# Fitting a helical minibinder to a Deferribacter histidine kinase

A lone tryptophan sits near the start of the target chain, at one end of a helical surface that mixes hydrophobic side chains with charged ones. The target is a HAMP domain-containing histidine kinase from Deferribacter, or possibly one domain of it, and the binder is a 71-residue miniprotein that meets it with two helices.

The target sequence: MDNWNILKEINNYFLHNIRTQLSIIISGIELLDFDEEFENLRDSISFSAFLLDIYDALMGNLLDILTNKIQAETTLFELSDPVEKLIGMFNSFKSNNVKFILEKKENCKVKLNLYVFKNVIGVLLAECVKESFGEVKIEVDKMSVNLLVDGDKLNSFLFKINNLLEKYNISIYKNGYVKVKVL

The starting binder: GNEQFLEKLNEFAAQAIRQEHLQLVMKYIRVAKAKIEKLEREGKPSYAEAIRILQGILKTLEKAEARLRAQ

Co-folded model of the target and the binder:
């Protein structure tokens, strides 16, 4: 893997997505003086701020890996817990056009960097929103989180970063669906 | 060594990406602050909710700024 090529792809992928969310926020700010449907505008701005935070966080994790600033801390947690929390957060926004449904096939405790894991799942959910999949079933199984969507419709960048994410014992695969494998 | 040189290039490139991101975030912090100041000067009671939303956006952007500066 050529580090210069992956840095260029990080720049293109993340700054594009960050700029997109900032543009939505700025457009919303400009409309605040005139909006008779204020609650809808508030929700849209809040959702974009939420997505911005998710893209920013994973970008930071990847740049840290590439500059040898890997955080070694790990947390013992039930694999489904952060996934369920993220799904709840995404589903709470009216501006989110995708409904995420959690199915706990098998529950397991894992010892990982919880922050990085949450950010990986968060970006994958954000990509599902970008693709407007409608309804997305997410299965938590032994050592895996499966997004039952066609992985070929997601940005190919997400499948090129496994060598980086493996530093945190996380890998993203596609085979008719998207599998996030841990450990 | 060659490995030390490549590591320095990665650091420069990562720093350039972080700096571009930081400049983008700082631009929108300035926009949010300017809008809050405008609404506060006009002082209409109906602006209270808009100001609260903008303050929330500003907090999110400032968190991103702090993260980028710490890296």
């Amino acid at each position: 893997m050529d580090n210069w090529n992956i840095l260029k792809e990080i720049n293109n992928y993340f700054l594009h997505n960050i700029r997109t969310q900032l543009s939505i926020i700025i457009s919303g700010i400009e409309l605040l003086d005139f909006d008779e449907e204020f609650e809808n505008l508030r929700d849209s701005i809040s959702f974009s701020a939420f997505l911005l935070d998710i893209y920013d966080a994973l970008m930071g994790n990847l740049l840290d890996i590439l500059t040898n600033k890997i955080q070694a801390e790990t947390t013992l947690f039930e694999l489904s817990d952060p996934v369920e929390k993220l799904i709840g957060m995404f589903n709470s926004f009216k501006s989110n056009n995708v409904k995420f449904i959690l199915e706990k096939k098998e529950n397991c405790k894992v010892k990982l960097n919880l922050y990085v894991f949450k950010n990986v799942i968060g970006v994958l959910l954000a990509e599902c929103v970008k693709e407007s999949f409608g309804e997305v079933k997410i299965e938590v199984d032994k050592m895996s989180v499966n997004l039952l969507v066609d992985g070929d419709k997601l940005n190919s960048f997400l499948f090129k970063i496994n060598n980086l994410l493996e530093k945190y014992n996380i890998s993203i695969y596609k085979n008719g669906y998207v599998k996030v494998k841990v450990l | 060594g060659n490995e030390q040189f490549l590591e320095k290039l990665n650091e420069f490139a990562a720093q350039a990406i972080r700096q571009e991101h930081l400049q983008l975030v700082m631009k929108y912090i300035r926009v949010a602050k300017a809008k809050i100041e405008k609404l506060e000067r006009e002082g209409k009671p109906s602006y209270a909710e808009a100001i609260r939303i903008l303050q929330g956006i500003l907090k999110t952007l400032e968190k991103a700024e702090a993260r980028l500066r710490a890296q």

Every structure and outcome here comes from a computer prediction, and real molecules may behave differently. Each variant is made from the best design so far and compared with it.

## Along the first helix

What happens when the binder's H21, midway along its first helix, is shortened by H21N? Predicted binding is much weaker. The histidine nestles among the target's L15, I18 and M59 and hydrogen-bonds to its D56, whereas with asparagine the binder cannot be placed reliably at all. Asparagine can form hydrogen bonds too, but it probably lacks the reach and ring surface to fill this spot. H21 stays.

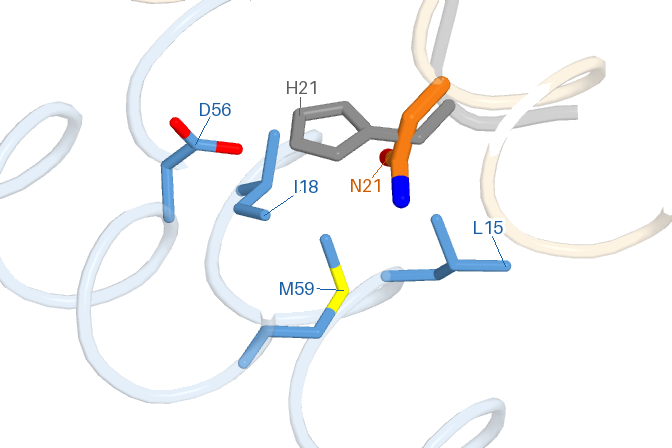
The binder's H21N beside target L15, I18, D56 and M59, with the old side chain in gray, the new one in orange and the target's residues in blue. Each close-up shows one of several predicted models, with close polar atoms joined by dashes; the text counts only contacts that most of the models share.

How does N10I, earlier in the same helix, fare? It comes out ahead in the prediction and becomes the best design so far. The asparagine lies against the target's N3, while isoleucine reaches the tryptophan, W4. A branched hydrocarbon is plausibly a better neighbour for that broad ring than a polar amide. On the second helix, the binder's E49 also settles against the target's R42.

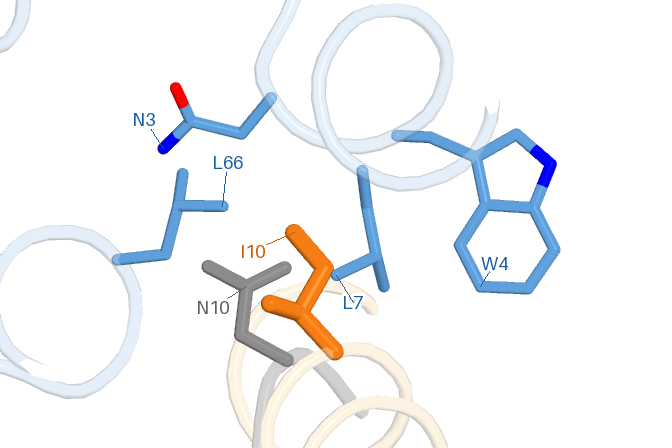
The binder's N10I with target N3, W4, L7 and L66.

## The second helix and the tryptophan patch

What does reversing a charge on the binder's second helix, with K63E, do? Predicted binding is weaker, and the lysine is kept. K63 rests against the target's D53 and forms a salt bridge with it, but glutamate finds no lasting partner. The likely cost is that an attraction gives way to two negative charges near each other. The binder's E49 also loses its close packing with target R42.

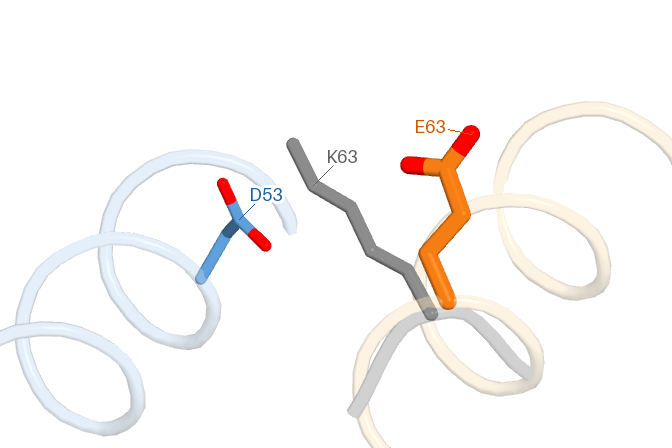
The binder's K63E with target D53.

And if a charge is kept but its side chain is trimmed, as in the binder's E49D? This variant is predicted to bind more strongly, and it is carried forward. The glutamate lies along the target's R42 and forms a salt bridge with it, while the aspartate holds no consistent contact. The contacts do not explain the gain.

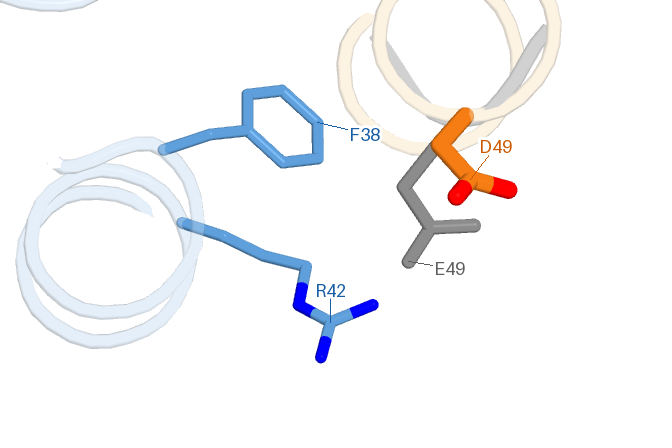
The binder's E49D with target F38 and R42.

With D49 in place, what comes of putting the binder's original asparagine back through I10N? The variant falls far behind in the prediction, so isoleucine remains. In this background I10 touches the target's N3, W4 and L66, while asparagine touches N3 and L7. Elsewhere, binder I17 and E20 gain contact with target L63 and L15 respectively, and binder L54 leaves target L32. The swap has now been made in both directions, and both suggest that this patch prefers a hydrophobic partner.

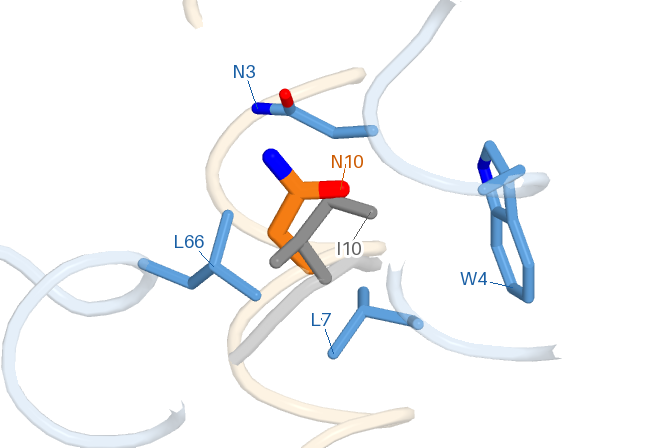
The binder's I10N with target N3, W4, L7 and L66.

How does a hydrophobic side chain do at binder position 49, with D49L? Predicted binding weakens, and aspartate stays. Leucine only grazes the target's R42, although the binder's E20 gains contact with target L15. Perhaps the leucine is left largely exposed while giving up a charge that suits the nearby arginine. Charge alone cannot be the whole story, since glutamate also trails aspartate here.

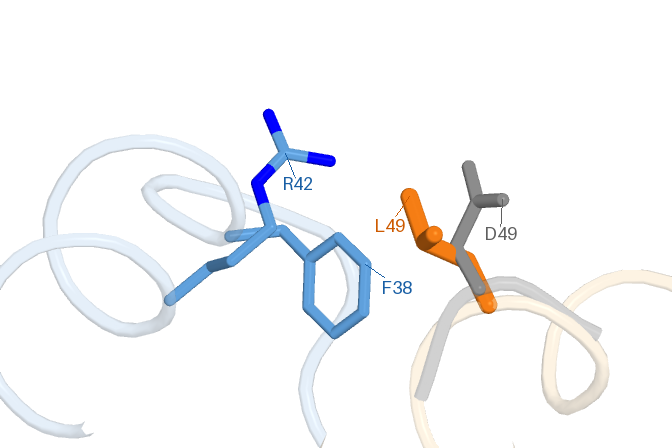
The binder's D49L with target F38 and R42.

What about A64V, which enlarges a small side chain late in the binder's second helix? Predicted binding is much stronger, making this the best design so far. Alanine scarcely reaches the target's D56, whereas valine sits firmly against it. Other contacts shift too: binder I17 meets target L63, binder H21 meets target F14, and binder R67 hydrogen-bonds to the backbone of target D53, while binder I57 leaves target I25.

Valine probably fills a gap and helps both helices seat themselves. Even a charged residue such as aspartate has carbon atoms for a small hydrophobic group to lean on.

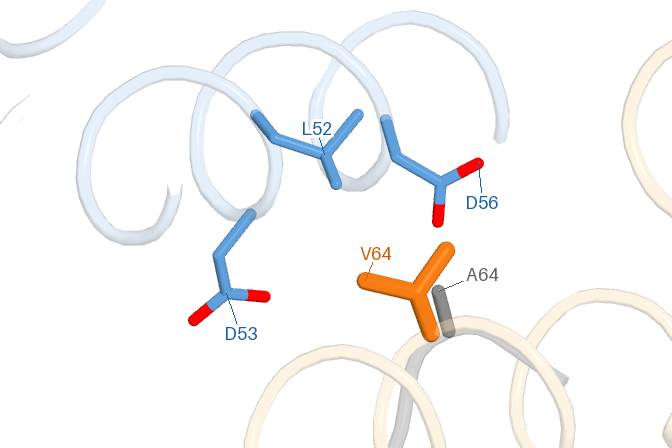
The binder's A64V with target L52, D53 and D56.

## Both ends of the first helix

What happens when E7Q and Y28T enter the binder together? The pair comes out ahead in the prediction, and both mutations are carried forward. E7 has no dependable contact at this stage, but glutamine hydrogen-bonds to the backbone of target L66, which its amide can do by donating a hydrogen. Y28 lies against target L22 and I26, and the smaller threonine keeps these while adding I25, perhaps by letting the helix sit closer.

Binder V31 moves from target I26 to I29, binder I57 gains target A49, and binder V64 gains target D53. A salt bridge between binder D49 and target R42, evidently one that comes and goes, is lost. Neither mutation is tried alone, so the credit cannot be divided.

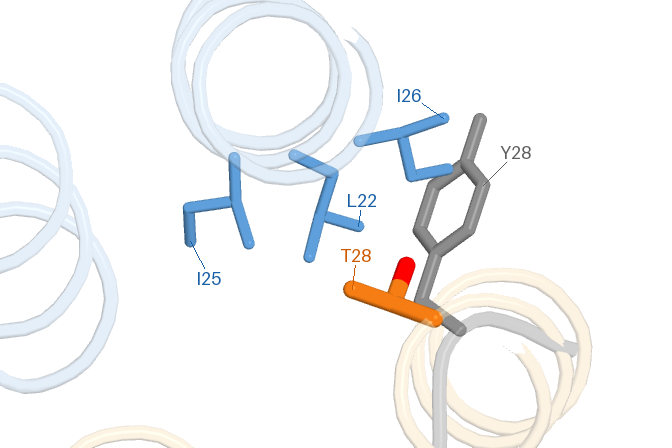
The binder's Y28T with target L22, I25 and I26.

What follows from cutting a binder lysine back with K35A? Predicted binding is about the same, and the mutation is not kept. The lysine lies against the target's I29, which alanine only brushes, and binder I17 loses touch with target L63. The lysine's contact appears to contribute little.

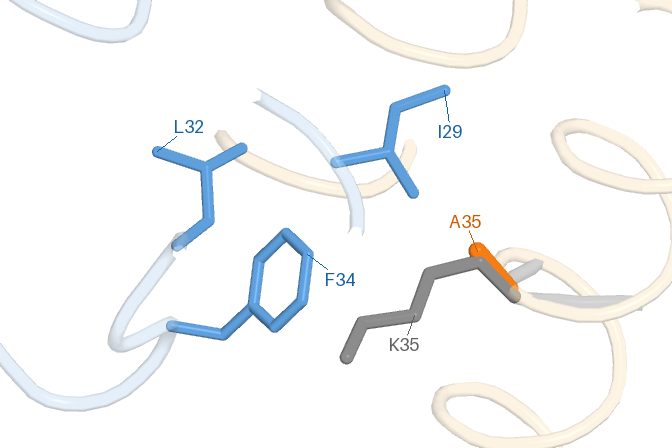
The binder's K35A with target I29, L32 and F34.

How does the same alanine-to-valine change play out in the binder's first helix, as A13V? It comes out level in the prediction, so A13 stays. Alanine already touches the target's W4, and valine adds L7. Extra contact need not help, and here it may be offset by valine's poorer fit to helical geometry.

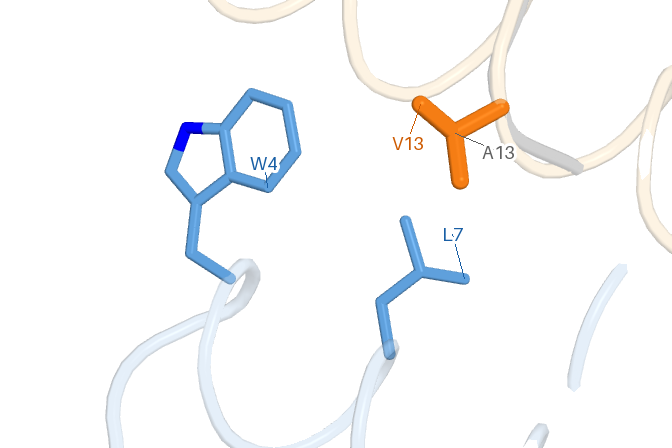
The binder's A13V with target W4 and L7.

What if a binder acid becomes a ring, through E11H? Predicted binding is essentially unchanged, and E11 is retained. Both side chains rest against the target's T67, which suggests that this contact does not depend on a negative charge or a particular shape.

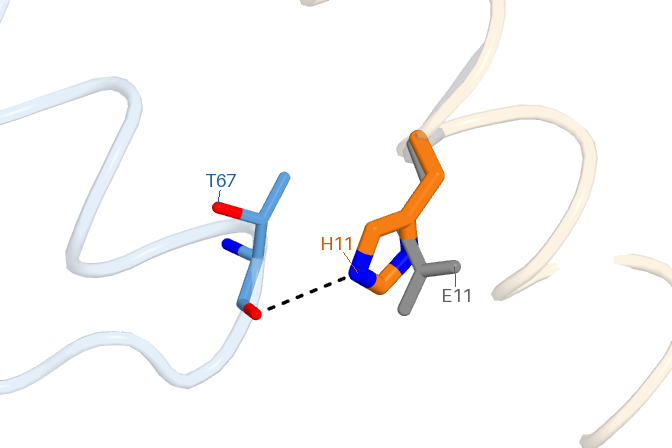
The binder's E11H with target T67.

## Across both helices

What is the effect of pairing E20D with I53E, one mutation in each binder helix? The variant draws level in the prediction, and neither mutation is adopted. E20 touches the target's L15 and forms a salt bridge with its R19, and the shorter aspartate gives up both. Meanwhile, E53 keeps the isoleucine's contact with target R42 and adds a salt bridge to it, and binder L24 and V25 come against target L22. A loss and a gain may cancel, or both may matter little.

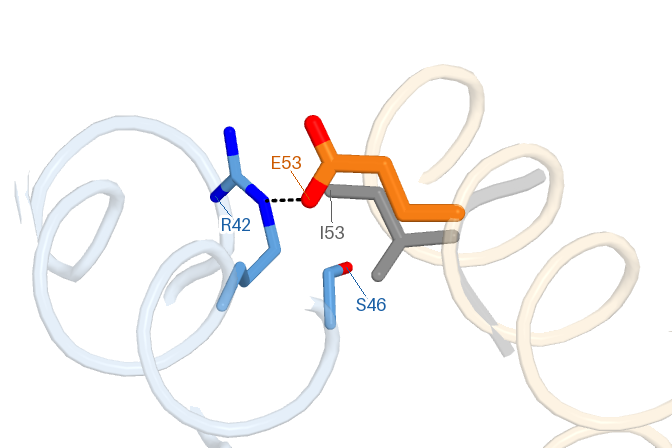
The binder's I53E with target R42 and S46.

Does adding a hydroxyl with the binder's A13S change anything? Predicted binding hardly moves, and alanine stays. Serine still touches the target's W4, and binder L9 gains contact with that ring as binder I10 loses it. Binder R18 also hydrogen-bonds to the backbone of target G60. With alanine, valine and serine faring alike, position 13 seems tolerant of small side chains.

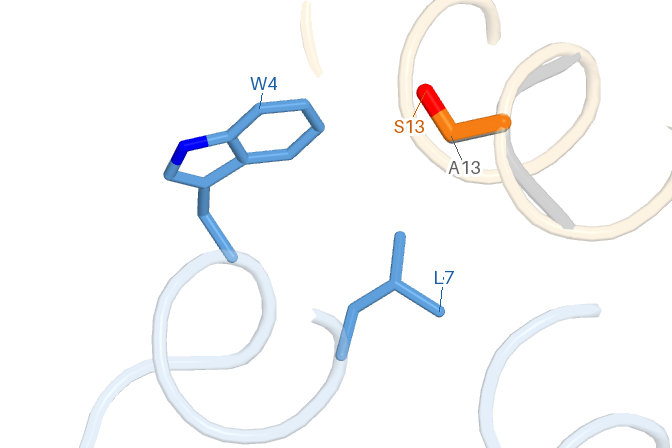
The binder's A13S with target W4 and L7.

What about making the binder's second helix more hydrophobic with T60I? The prediction shows no clear difference, so threonine is kept. T60 touches the target's A49 and D53, while isoleucine touches only A49. Beside this mix of nonpolar and charged surface, extra hydrocarbon seems to offer no advantage.

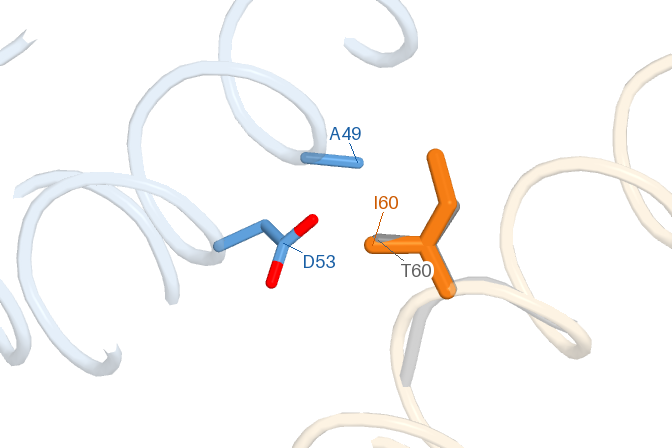
The binder's T60I with target A49 and D53.

And how do two new binder charges, A32D and S46R, fare together? Predicted binding stays about where it is, and neither is taken up. A32 skims the target's I29, and aspartate presses closer to it. S46 is only just within reach of the target's D35, whereas arginine forms a salt bridge with that loop residue. Binder I17 loses target L63. An exposed salt bridge may be worth little in competition with water, though the paired mutations leave its own effect unknown.

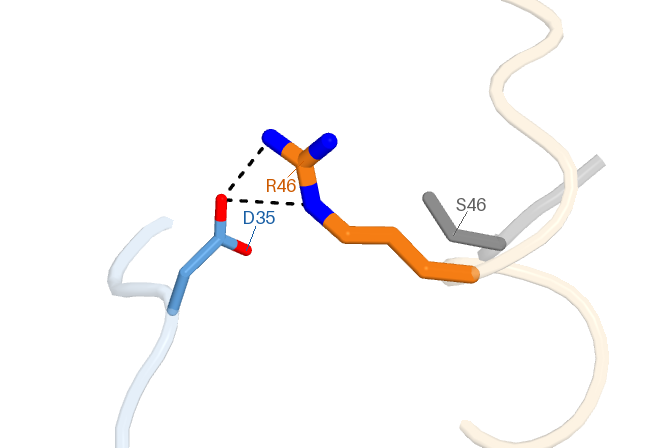
The binder's S46R with target D35.

## The whole interface

The best design overall carries E7Q, N10I, Y28T, E49D and A64V. It is predicted to bind much more strongly than the starting design, and its interface is modelled with confidence.

Its sequence: GNEQFLQKLIEFAAQAIRQEHLQLVMKTIRVAKAKIEKLEREGKPSYADAIRILQGILKTLEKVEARLRAQ

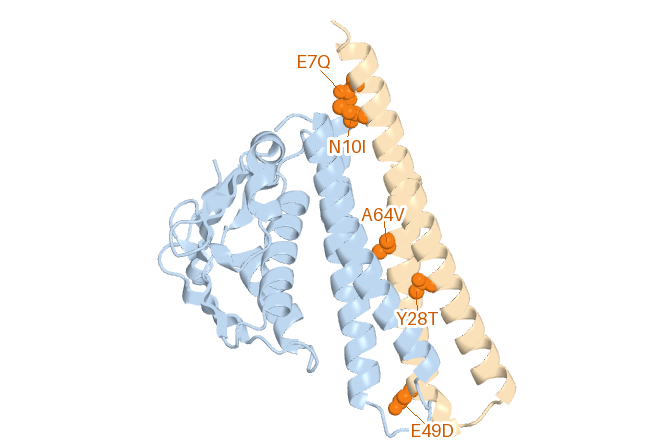
The final complex, with the target in pale blue, the binder in pale orange and the side chains that differ from the start as orange spheres.

What, then, does this target want from a binder? On the binder's first helix, the predictions favor a hydrophobic residue such as isoleucine at position 10, against target W4 and L66, and histidine at 21, among target F14, L15, I18 and M59. Glutamine at 7 and threonine at 28 are favored as a pair. Binder I17, against target L7 and L63, and R18, paired with target D64, also belong to the interface but are never varied.

On the second helix, the predictions favor valine at 64, against target L52, D53 and D56, and a positive charge at 63, facing target D53. The binder's R67, also untested, pairs with both of those aspartates. At binder position 49, aspartate is preferred for reasons the contacts leave open.

Binder positions 11, 13, 35 and 60 tolerate the substitutions tried, and neither variant that brings a new salt bridge to target R42 or D35 gains overall. The choices the predictions disfavor in the binder are asparagine at 10 or 21, glutamate at 63 and leucine at 49.